# Mutations in an antibody Fv against an ArsR-family regulator

The target is an ArsR-family DNA-binding transcriptional regulator from Actinomycetes: MSEPTHAHPVDPERVAHARSRLPSRDEAAQLTSVLSLMADPTRARVLFALDMVEELCVGDLALALEVNEDAVGYALRLLRTAGLVVKRKQGRVVYYRLADGFPEPLREHCLRQLIALSQAPAPDEG

The starting Fv, numbered sequentially along each chain: VH: QVQLQQSGAELAKPGASVNLSCKASGYTFTNYRMHWVKQRPGQGLEWIGYINNLYGFTSYNQQFKDKATLTADKSSSTAYMQLSRLTYEDSSVYYCARRPRRMVSPKNYFDVWGTGTTVTVSS VL: DVLMTQIPLSLPVSLGDQASISCRSSQNLELDNGTILLEWYLQKPGQSPKLLIYKGSNRASGVPDRFSGSGSGTDFTLKISRVEAEDLGVYYCFQTFTLTSTFGSGTKLEIK

Predicted structure:
Amino acid sequence: MSEPTHAHPVDPERVAHARSRLPSRDEAAQLTSVLSLMADPTRARVLFALDMVEELCVGDLALALEVNEDAVGYALRLLRTAGLVVKRKQGRVVYYRLADGFPEPLREHCLRQLIALSQAPAPDEG
Amino acid sequence: QVQLQQSGAELAKPGASVNLSCKASGYTFTNYRMHWVKQRPGQGLEWIGYINNLYGFTSYNQQFKDKATLTADKSSSTAYMQLSRLTYEDSSVYYCARRPRRMVSPKNYFDVWGTGTTVTVSS
Amino acid sequence: DVLMTQIPLSLPVSLGDQASISCRSSQNLELDNGTILLEWYLQKPGQSPKLLIYKGSNRASGVPDRFSGSGSGTDFTLKISRVEAEDLGVYYCFQTFTLTSTFGSGTKLEIK
């Protein structure tokens, strides 16, 4: 009375196809590291604001997000260290923008589509 | 094929307003900004401003802040520029040109231009 | 406002000559990651402008390798190693470092 186990691979071509296209463990770790940086409401809202209006200084980000400048400054430091934003100076003002290296396909699909996915459907009243 | 089709020539009197249009085709309008550029006869290019076609954000050259108003209609893929309180100095060719919506895109430059709309202001 | 000064305003050449056009900005155009927000455009008579160089030194697709852009900070140069008849027209530098972008005054490349 033994349960049969399936011989593996069941689908050798599908297994080979997946192995050839999977990200490496290091690539997956880098991806999850970037996603973890965006998984904070302040950091996410900074990224959306900069996508929407192209650049803002720390003070204007703080006004837009309704948070103190220290929180915005910390968020920007983390994002800049990770290569997700860049800055420029104009006189005494420092402006921030999204960096070139920000993943364009992830950005177009993840930021806006993750908000859509996070919204539960309204309950049916019927 | 990507195209920017600009409206036809405009004749106007001093003090009037004109509306210029720039109809986009062959691409997703909301993935781009529309910039507007002035060129007087025999003169150089002057940057007027842009509109972000997705969010409606605008930025203007200070000289044109009270002269030009930029809008975009997503449903018709058309950008508009209204020039108000026209003077003889507004007589020019006006171009529209697109750039990717994101300022730090690897290919963030003017890749497609319209052919221009001539505005003539005379009494 | 970022001021963009081009020199010379007019550049007469013979075909086959090397040409050099200078563009100077009133402030640094380099982001903290090294990206230079400076472009070069050519406008031929009766045509809309056409991109030549972006990010200071990158040639746009289809632009011949006789065109090269260089420079950093506030000083930028466009060089044409051997001028051809199709290169005649007005050259503009353009900055997008600030949201209020600026064209240079233009340099007319013309036959002597």
């Amino acid at each position: 009375m033994s349960e049969p186990t399936h011989a593996h691979p069941v689908d050798p071509e599908r297994v080979a196809h997946a192995r050839s296209r999977l990200p490496s463990r290091d690539e997956a770790a880098q991806l999850t590291s970037v996603l973890s940086l965006m998984a904070d409401p302040t950091r996410a809202r900074v990224l959306f604001a900069l996508d929407m209006v192209e650049e803002l200084c720390v003070g204007d980000l703080a006004l837009a997000l309704e948070v103190n400048e220290d929180a915005v400054g910390y968020a920007l430091r983390l994002l800049r260290t990770a290569g997700l934003v860049v800055k420029r100076k104009q006189g005494r003002v420092v402006y921030y923008r999204l960096a070139d290296g920000f993943p364009e396909p992830l950005r177009e699909h993840c930021l806006r589509q993750l908000i859509a996915l996070s919204q539960a459907p309204a309950p049916d009243e019927g | 094929q990507v195209q920017l089709q600009q409206s036809g020539a405009e004749l106007a009197k001093p003090g009037a307003s004109v509306n210029l249009s720039c109809k986009a085709s062959g691409y997703t309008f909301t993935n781009y900004r529309m910039h507007w550029v002035k060129q007087r006869p025999g003169q150089g290019l002057e940057w007027i401003g842009y509109i972000n076609n997705l969010y409606g954000f605008t930025s203007y050259n200070q000289q044109f802040k009270d002269k030009a108003t930029l809008t975009a209609d997503k449903s018709s893929s058309t950008a508009y520029m209204q020039l108000s309180r026209l003077t003889y100095e507004d007589s020019s060719v006006y171009y529209c040109a697109r750039r990717p919506r994101r300022m730090v895109s690897p290919k963030n430059y003017f890749d497609v231009w319209g052919t221009g709309t001539t505005v003539t202001v005379s009494s | 406002d970022v001021l963009m000064t081009q020199i010379p305003l007019s550049l007469p050449v013979s075909l086959g000559d090397q040409a050099s056009i200078s563009c100077r900005s009133s402030q640094n155009l380099e982001l903290d990651n090294g990206t230079i927000l400076l472009e070069w455009y050519l406008q031929k008579p009766g045509q809309s402008p056409k991109l030549l160089i972006y990010k200071g030194s990158n040639r746009a697709s289809g632009v011949p390798d006789r065109f090269s852009g260089s420079g950093s900070g506030t000083d930028f140069t466009l060089k044409i190693s051997r001028v051809e008849a199709e290169d005649l027209g007005v050259y503009y530098c353009f900055q997008t470092f600030t949201l209020t972008s600026t064209f240079g005054s233009g340099t007319k490349l013309e036959i002597k």

All structures and binding effects described here are predicted by computation rather than measured in a laboratory.

## Round 1: Y to L at VH position 55

Leucine replaces VH Y55 in CDR-H2. The starting design docks too uncertainly for contacts to be assigned. The mutation is predicted to impair binding, and the pose remains unresolved.

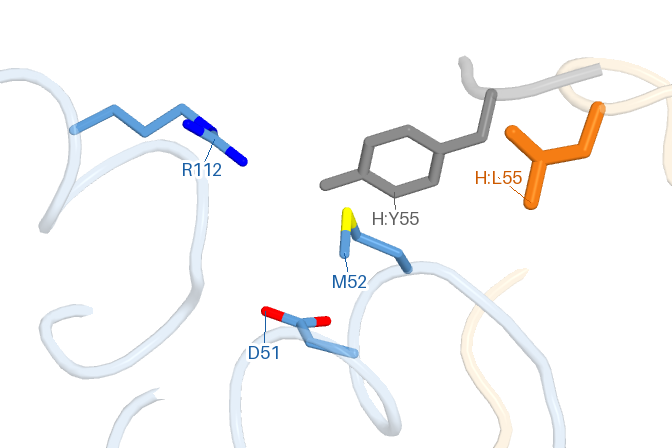
Y to L at VH position 55, with the old side chain gray, the new one orange and target D51, M52 and R112 blue. The close-ups each come from a single predicted structure, whose polar contacts are dashed; the text counts only contacts that most of the models share.

## Round 2: D to Y at VL position 32

In CDR-L1, VL D32, whose partners are likewise unknown, becomes a bulky, neutral tyrosine. The predicted effect is negative, with no reliable pose to explain it.

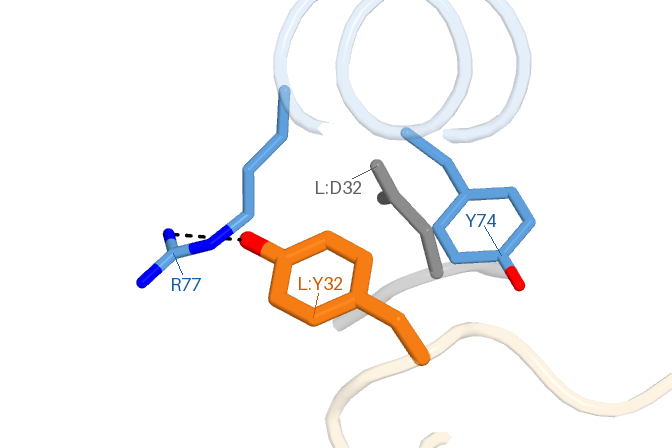
D to Y at VL position 32, with target Y74 and R77 and the old binder superposed on the new pose.

## Round 3: Y to M at VH position 55

Flexible methionine takes the place of the VH Y55 ring. The modelled interaction gets weaker. Contacts remain uncertain, but both methionine and leucine lack an aromatic ring and a hydrogen-bond donor, which may matter here.

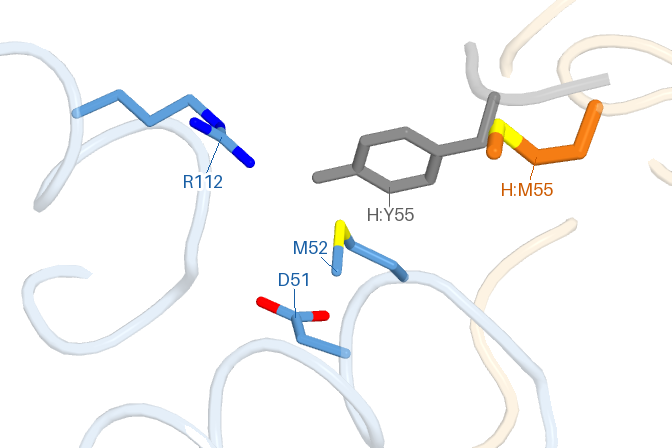
Y to M at VH position 55, with target D51, M52 and R112.

## Round 4: L to Y at VL position 99

VL L99, in CDR-L3 and without assignable contacts, is enlarged to tyrosine. This is predicted to impair binding, for reasons the unsettled pose cannot show.

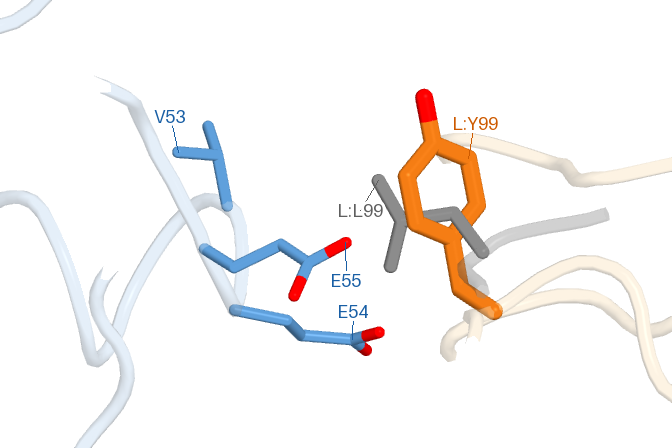
L to Y at VL position 99, with target V53, E54 and E55.

## Round 5: N to K at VH position 31

Lysine adds a positive charge to CDR-H1 at VH N31, which has no known partner. Predicted binding is essentially unchanged. The lysine makes no lasting target contact, and the starting sequence remains the working design.

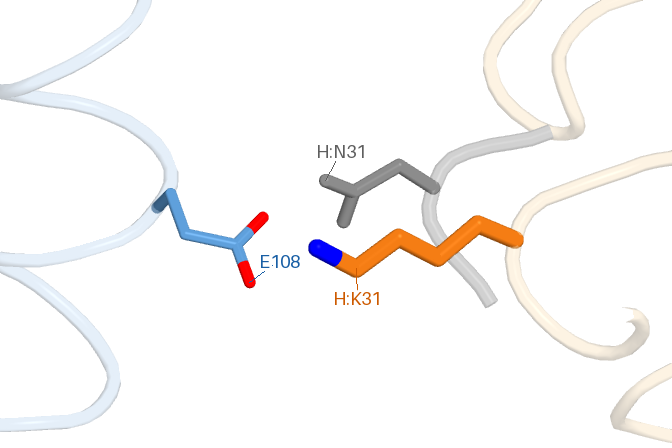
N to K at VH position 31, with target E108.

## Round 6: D to E at VL position 32

Glutamate keeps the charge of VL D32 but lengthens its side chain. The modelled interaction weakens. Docking is still uncertain, though the result suggests that charge alone is insufficient here.

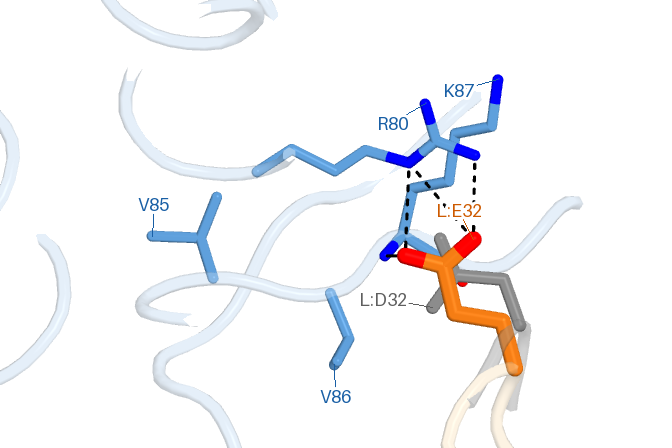
D to E at VL position 32, with target R80, V85, V86 and K87.

## Round 7: K to D at VH position 107

This mutation reverses the charge of VH K107, a CDR-H3 residue with no established contacts. It is predicted to improve binding and enters the working design, which now has an interpretable pose. The aspartate has no persistent target partner, so contacts do not explain the gain; it may temper the positive charge of this arginine-rich loop.

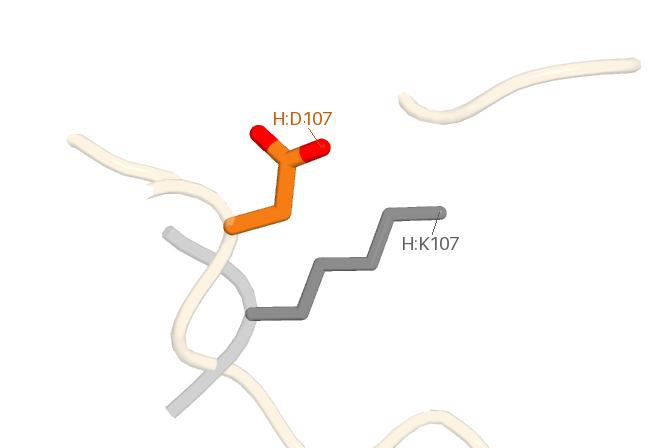
K to D at VH position 107, with no target residue near enough to draw.

## Round 8: Y to R at VH position 55

Arginine replaces VH Y55, which now hydrogen-bonds to target D51 and R112 and rests against both, as well as M52. The predicted effect is negative. Arginine forms a salt bridge with D51 and still touches M52 but loses R112. An ion pair apparently cannot substitute for aromatic packing.

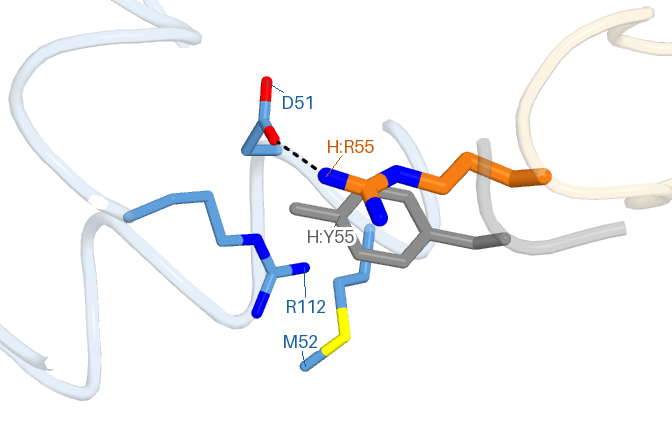
Y to R at VH position 55, with target D51, M52 and R112.

## Round 9: R to N at VH position 102 and V to T at VH position 104

Both mutations lie in CDR-H3. VH R102 forms salt bridges with target E54 and D100 and leans on L98, despite the nearby positive charge of R97; VH V104 only grazes target R107.

Together they are predicted to impair binding. The asparagine packs against target R107, while the threonine touches D100 and hydrogen-bonds to the backbone of L98, A99 and D100. The lost salt bridges may outweigh these gains, but neither mutation is tested alone.

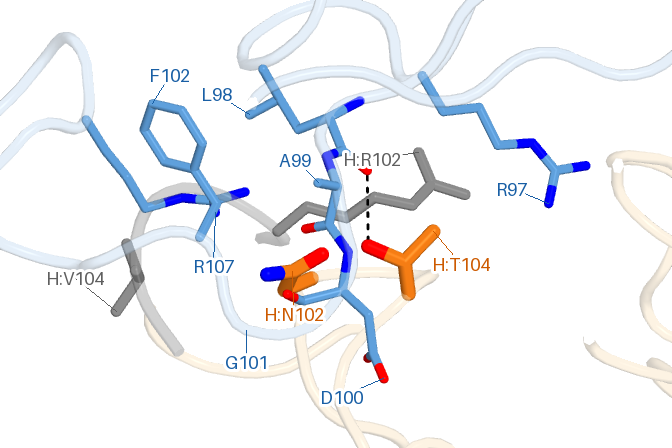
R to N at VH position 102 and V to T at VH position 104, with target R97 through F102 and R107.

## Round 10: P to T at VH position 106 and F to L at VL position 97

VH P106, in CDR-H3, brushes target D100, G101 and R107. VL F97, in CDR-L3, lies against target R88, and its backbone hydrogen-bonds to R88 and R97.

With threonine and leucine in their places, the modelled interaction gets much stronger, and both are carried forward. The threonine's contacts stay marginal. The leucine keeps the R88 packing and the R97 bond but loses the R88 bond, and VL T98 eases away from R88. VH M103 gains a backbone-to-backbone hydrogen bond with target F102. The loops may settle better, though the credit cannot be divided.

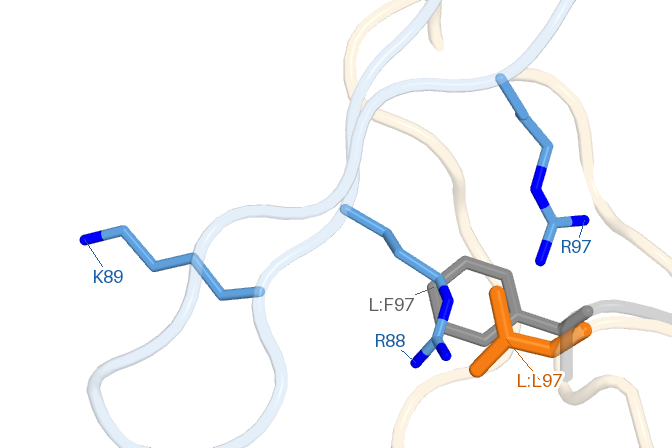
F to L at VL position 97, with target R88, K89 and R97.

## Round 11: N to Y at VH position 52

Tyrosine replaces VH N52, a CDR-H2 residue hydrogen-bonded to the backbone of target D51. The predicted effect is strongly negative. The ring contacts M52, but the hydrogen bond disappears, and VH Y50 and VH F57 stop packing against target E54. The bulk probably displaces the loop, and new salt bridges from VH R101 to target E108 and VH R102 to target D100 do not compensate.

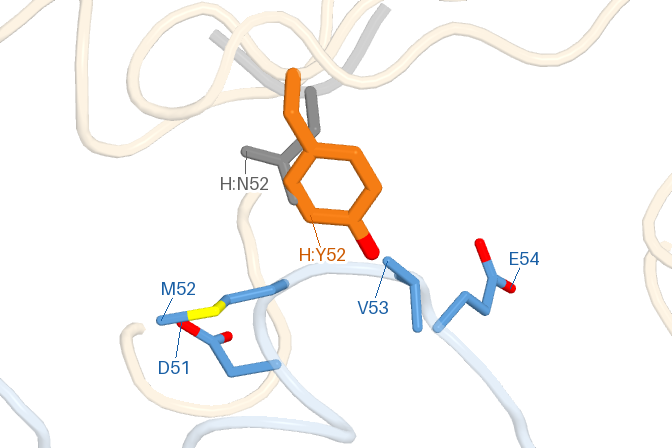
N to Y at VH position 52, with target D51, M52, V53 and E54.

## Round 12: F to G at VH position 57 and T to S at VL position 98

Both side chains shrink. VH F57, in CDR-H2, covers target V53 and E54, while VL T98, in CDR-L3, skims target R88, Q90 and R97.

The pair is predicted to impair binding severely. Glycine holds no contact, serine remains peripheral, and VH Y50 loses its packing on target E54. Removing the ring is a plausible, though unisolated, cause. The new salt bridges of round 11 recur, suggesting a similar shift in pose.

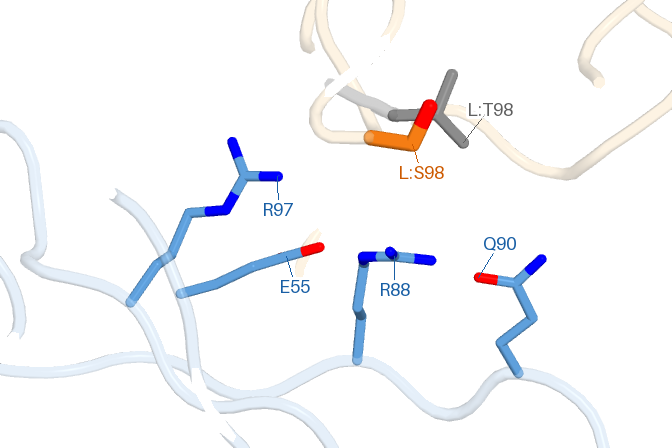
T to S at VL position 98, with target E55, R88, Q90 and R97.

## Round 13: L to R at VL position 99

Arginine replaces VL L99, which sits against target E54 and E55. The modelled interaction gets weaker. Arginine pairs with E55 and touches Y95, but approaches the like-charged R88. CDR-H2 also loses packing on E54 and the hydrogen bond from VH Y55 to target D51. Since tyrosine also fares worse here, the site seems to suit a compact side chain.

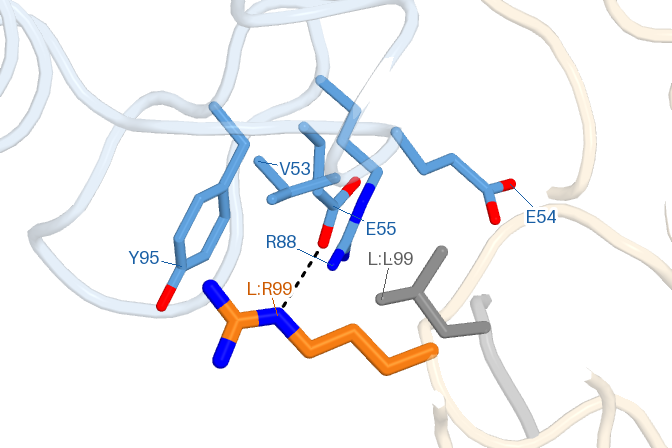
L to R at VL position 99, with target E54, E55, R88 and Y95.

## Round 14: M to Y at VH position 103

VH M103, nestled among target D51, L98, F102 and L111 and bonded to the F102 backbone, becomes tyrosine. Predicted binding weakens sharply. The ring touches target L98, F102 and R107 but loses D51, L111 and the backbone bond. This largely hydrophobic pocket probably accommodates a pliable chain better than a rigid ring.

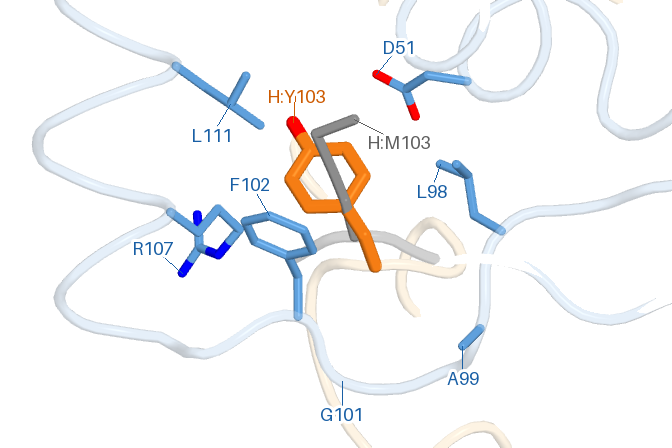
M to Y at VH position 103, with target D51, L98, F102, R107 and L111.

## Round 15: F to L at VH position 57 and D to S at VL position 32

VH F57 rests on target V53 and E54. VL D32 forms a salt bridge with target R80, packs against V86 and K87, and hydrogen-bonds to the K87 backbone.

The predicted effect of the two mutations is large and negative. Leucine preserves the ring's partners, and serine retains K87 but loses R80 and V86. VH R102 and VH M103 also lose their backbone bonds to target G101 and F102. The missing salt bridge may contribute, but the mutations cannot be judged separately.

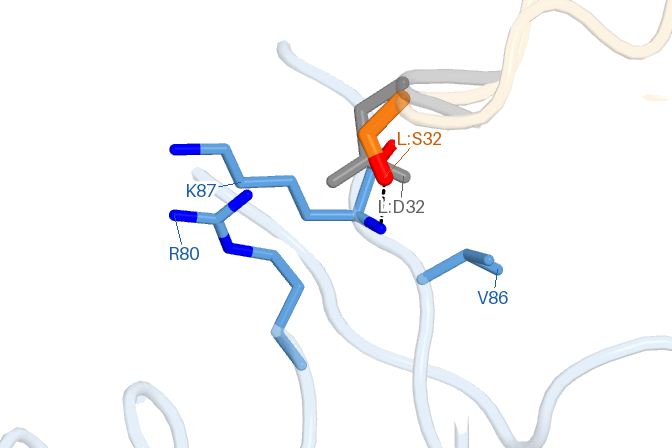
D to S at VL position 32, with target R80, V86 and K87.

## Round 16: Y to W at VH position 55

Tryptophan replaces VH Y55, which at this stage hydrogen-bonds to target D51 and packs against D51 and M52. The mutation is predicted to improve binding greatly and joins the working design. Tryptophan keeps those contacts and also reaches the helical target residues L114, L117 and S118. It likely succeeds by combining a hydrogen-bond donor with a broad aromatic face, a combination that leucine, methionine and arginine lack.

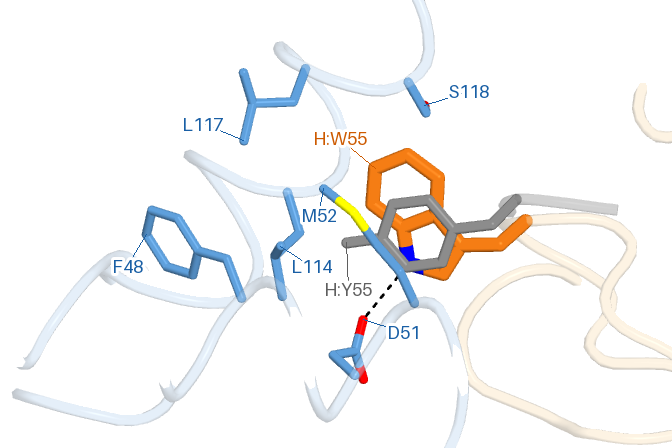
Y to W at VH position 55, with target D51, M52, L114, L117 and S118.

## The resulting design

The best design carries VH W55, VH T106, VH D107 and VL L97. It docks confidently and is predicted to bind far better than the start.

Its sequence is: VH: QVQLQQSGAELAKPGASVNLSCKASGYTFTNYRMHWVKQRPGQGLEWIGYINNLWGFTSYNQQFKDKATLTADKSSSTAYMQLSRLTYEDSSVYYCARRPRRMVSTDNYFDVWGTGTTVTVSS VL: DVLMTQIPLSLPVSLGDQASISCRSSQNLELDNGTILLEWYLQKPGQSPKLLIYKGSNRASGVPDRFSGSGSGTDFTLKISRVEAEDLGVYYCFQTLTLTSTFGSGTKLEIK

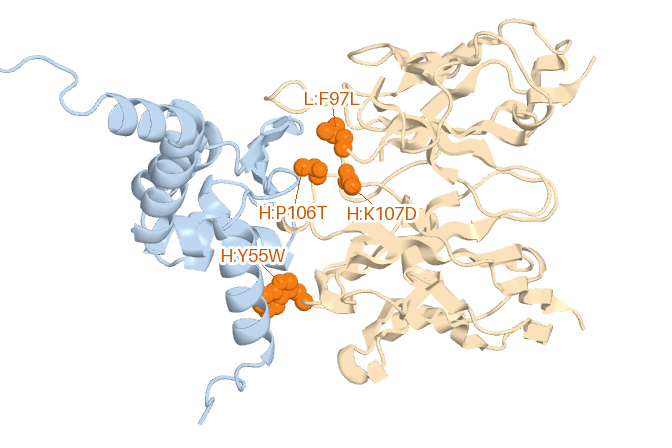
The final complex, with the target pale blue, the binder pale orange and the mutated side chains as orange spheres.

## What the target favors

The predictions favor a large aromatic donor at VH 55, bonding to target D51 while covering M52, L114 and L117, and a flexible hydrophobic chain at VH 103, among target L98, F102 and L111. Around target D51 to E55, they favor a small polar residue at VH 52, a compact nonpolar one at VL 99 and, less certainly, phenylalanine at VH 57.

Salt bridges complete the modelled interface: VH R33 and VH R102 with target E54, VH R101 with target D51, VL K55 with target D100, and VL D32 with target R80. Aspartate is preferred at VL 32 and, over lysine, at VH 107. VH T106 and VL L97 are supported only as a pair.

The predictions argue against tyrosine at VH 52, VH 103, VL 32 or VL 99, and against trading close packing for an arginine salt bridge at VH 55 or VL 99.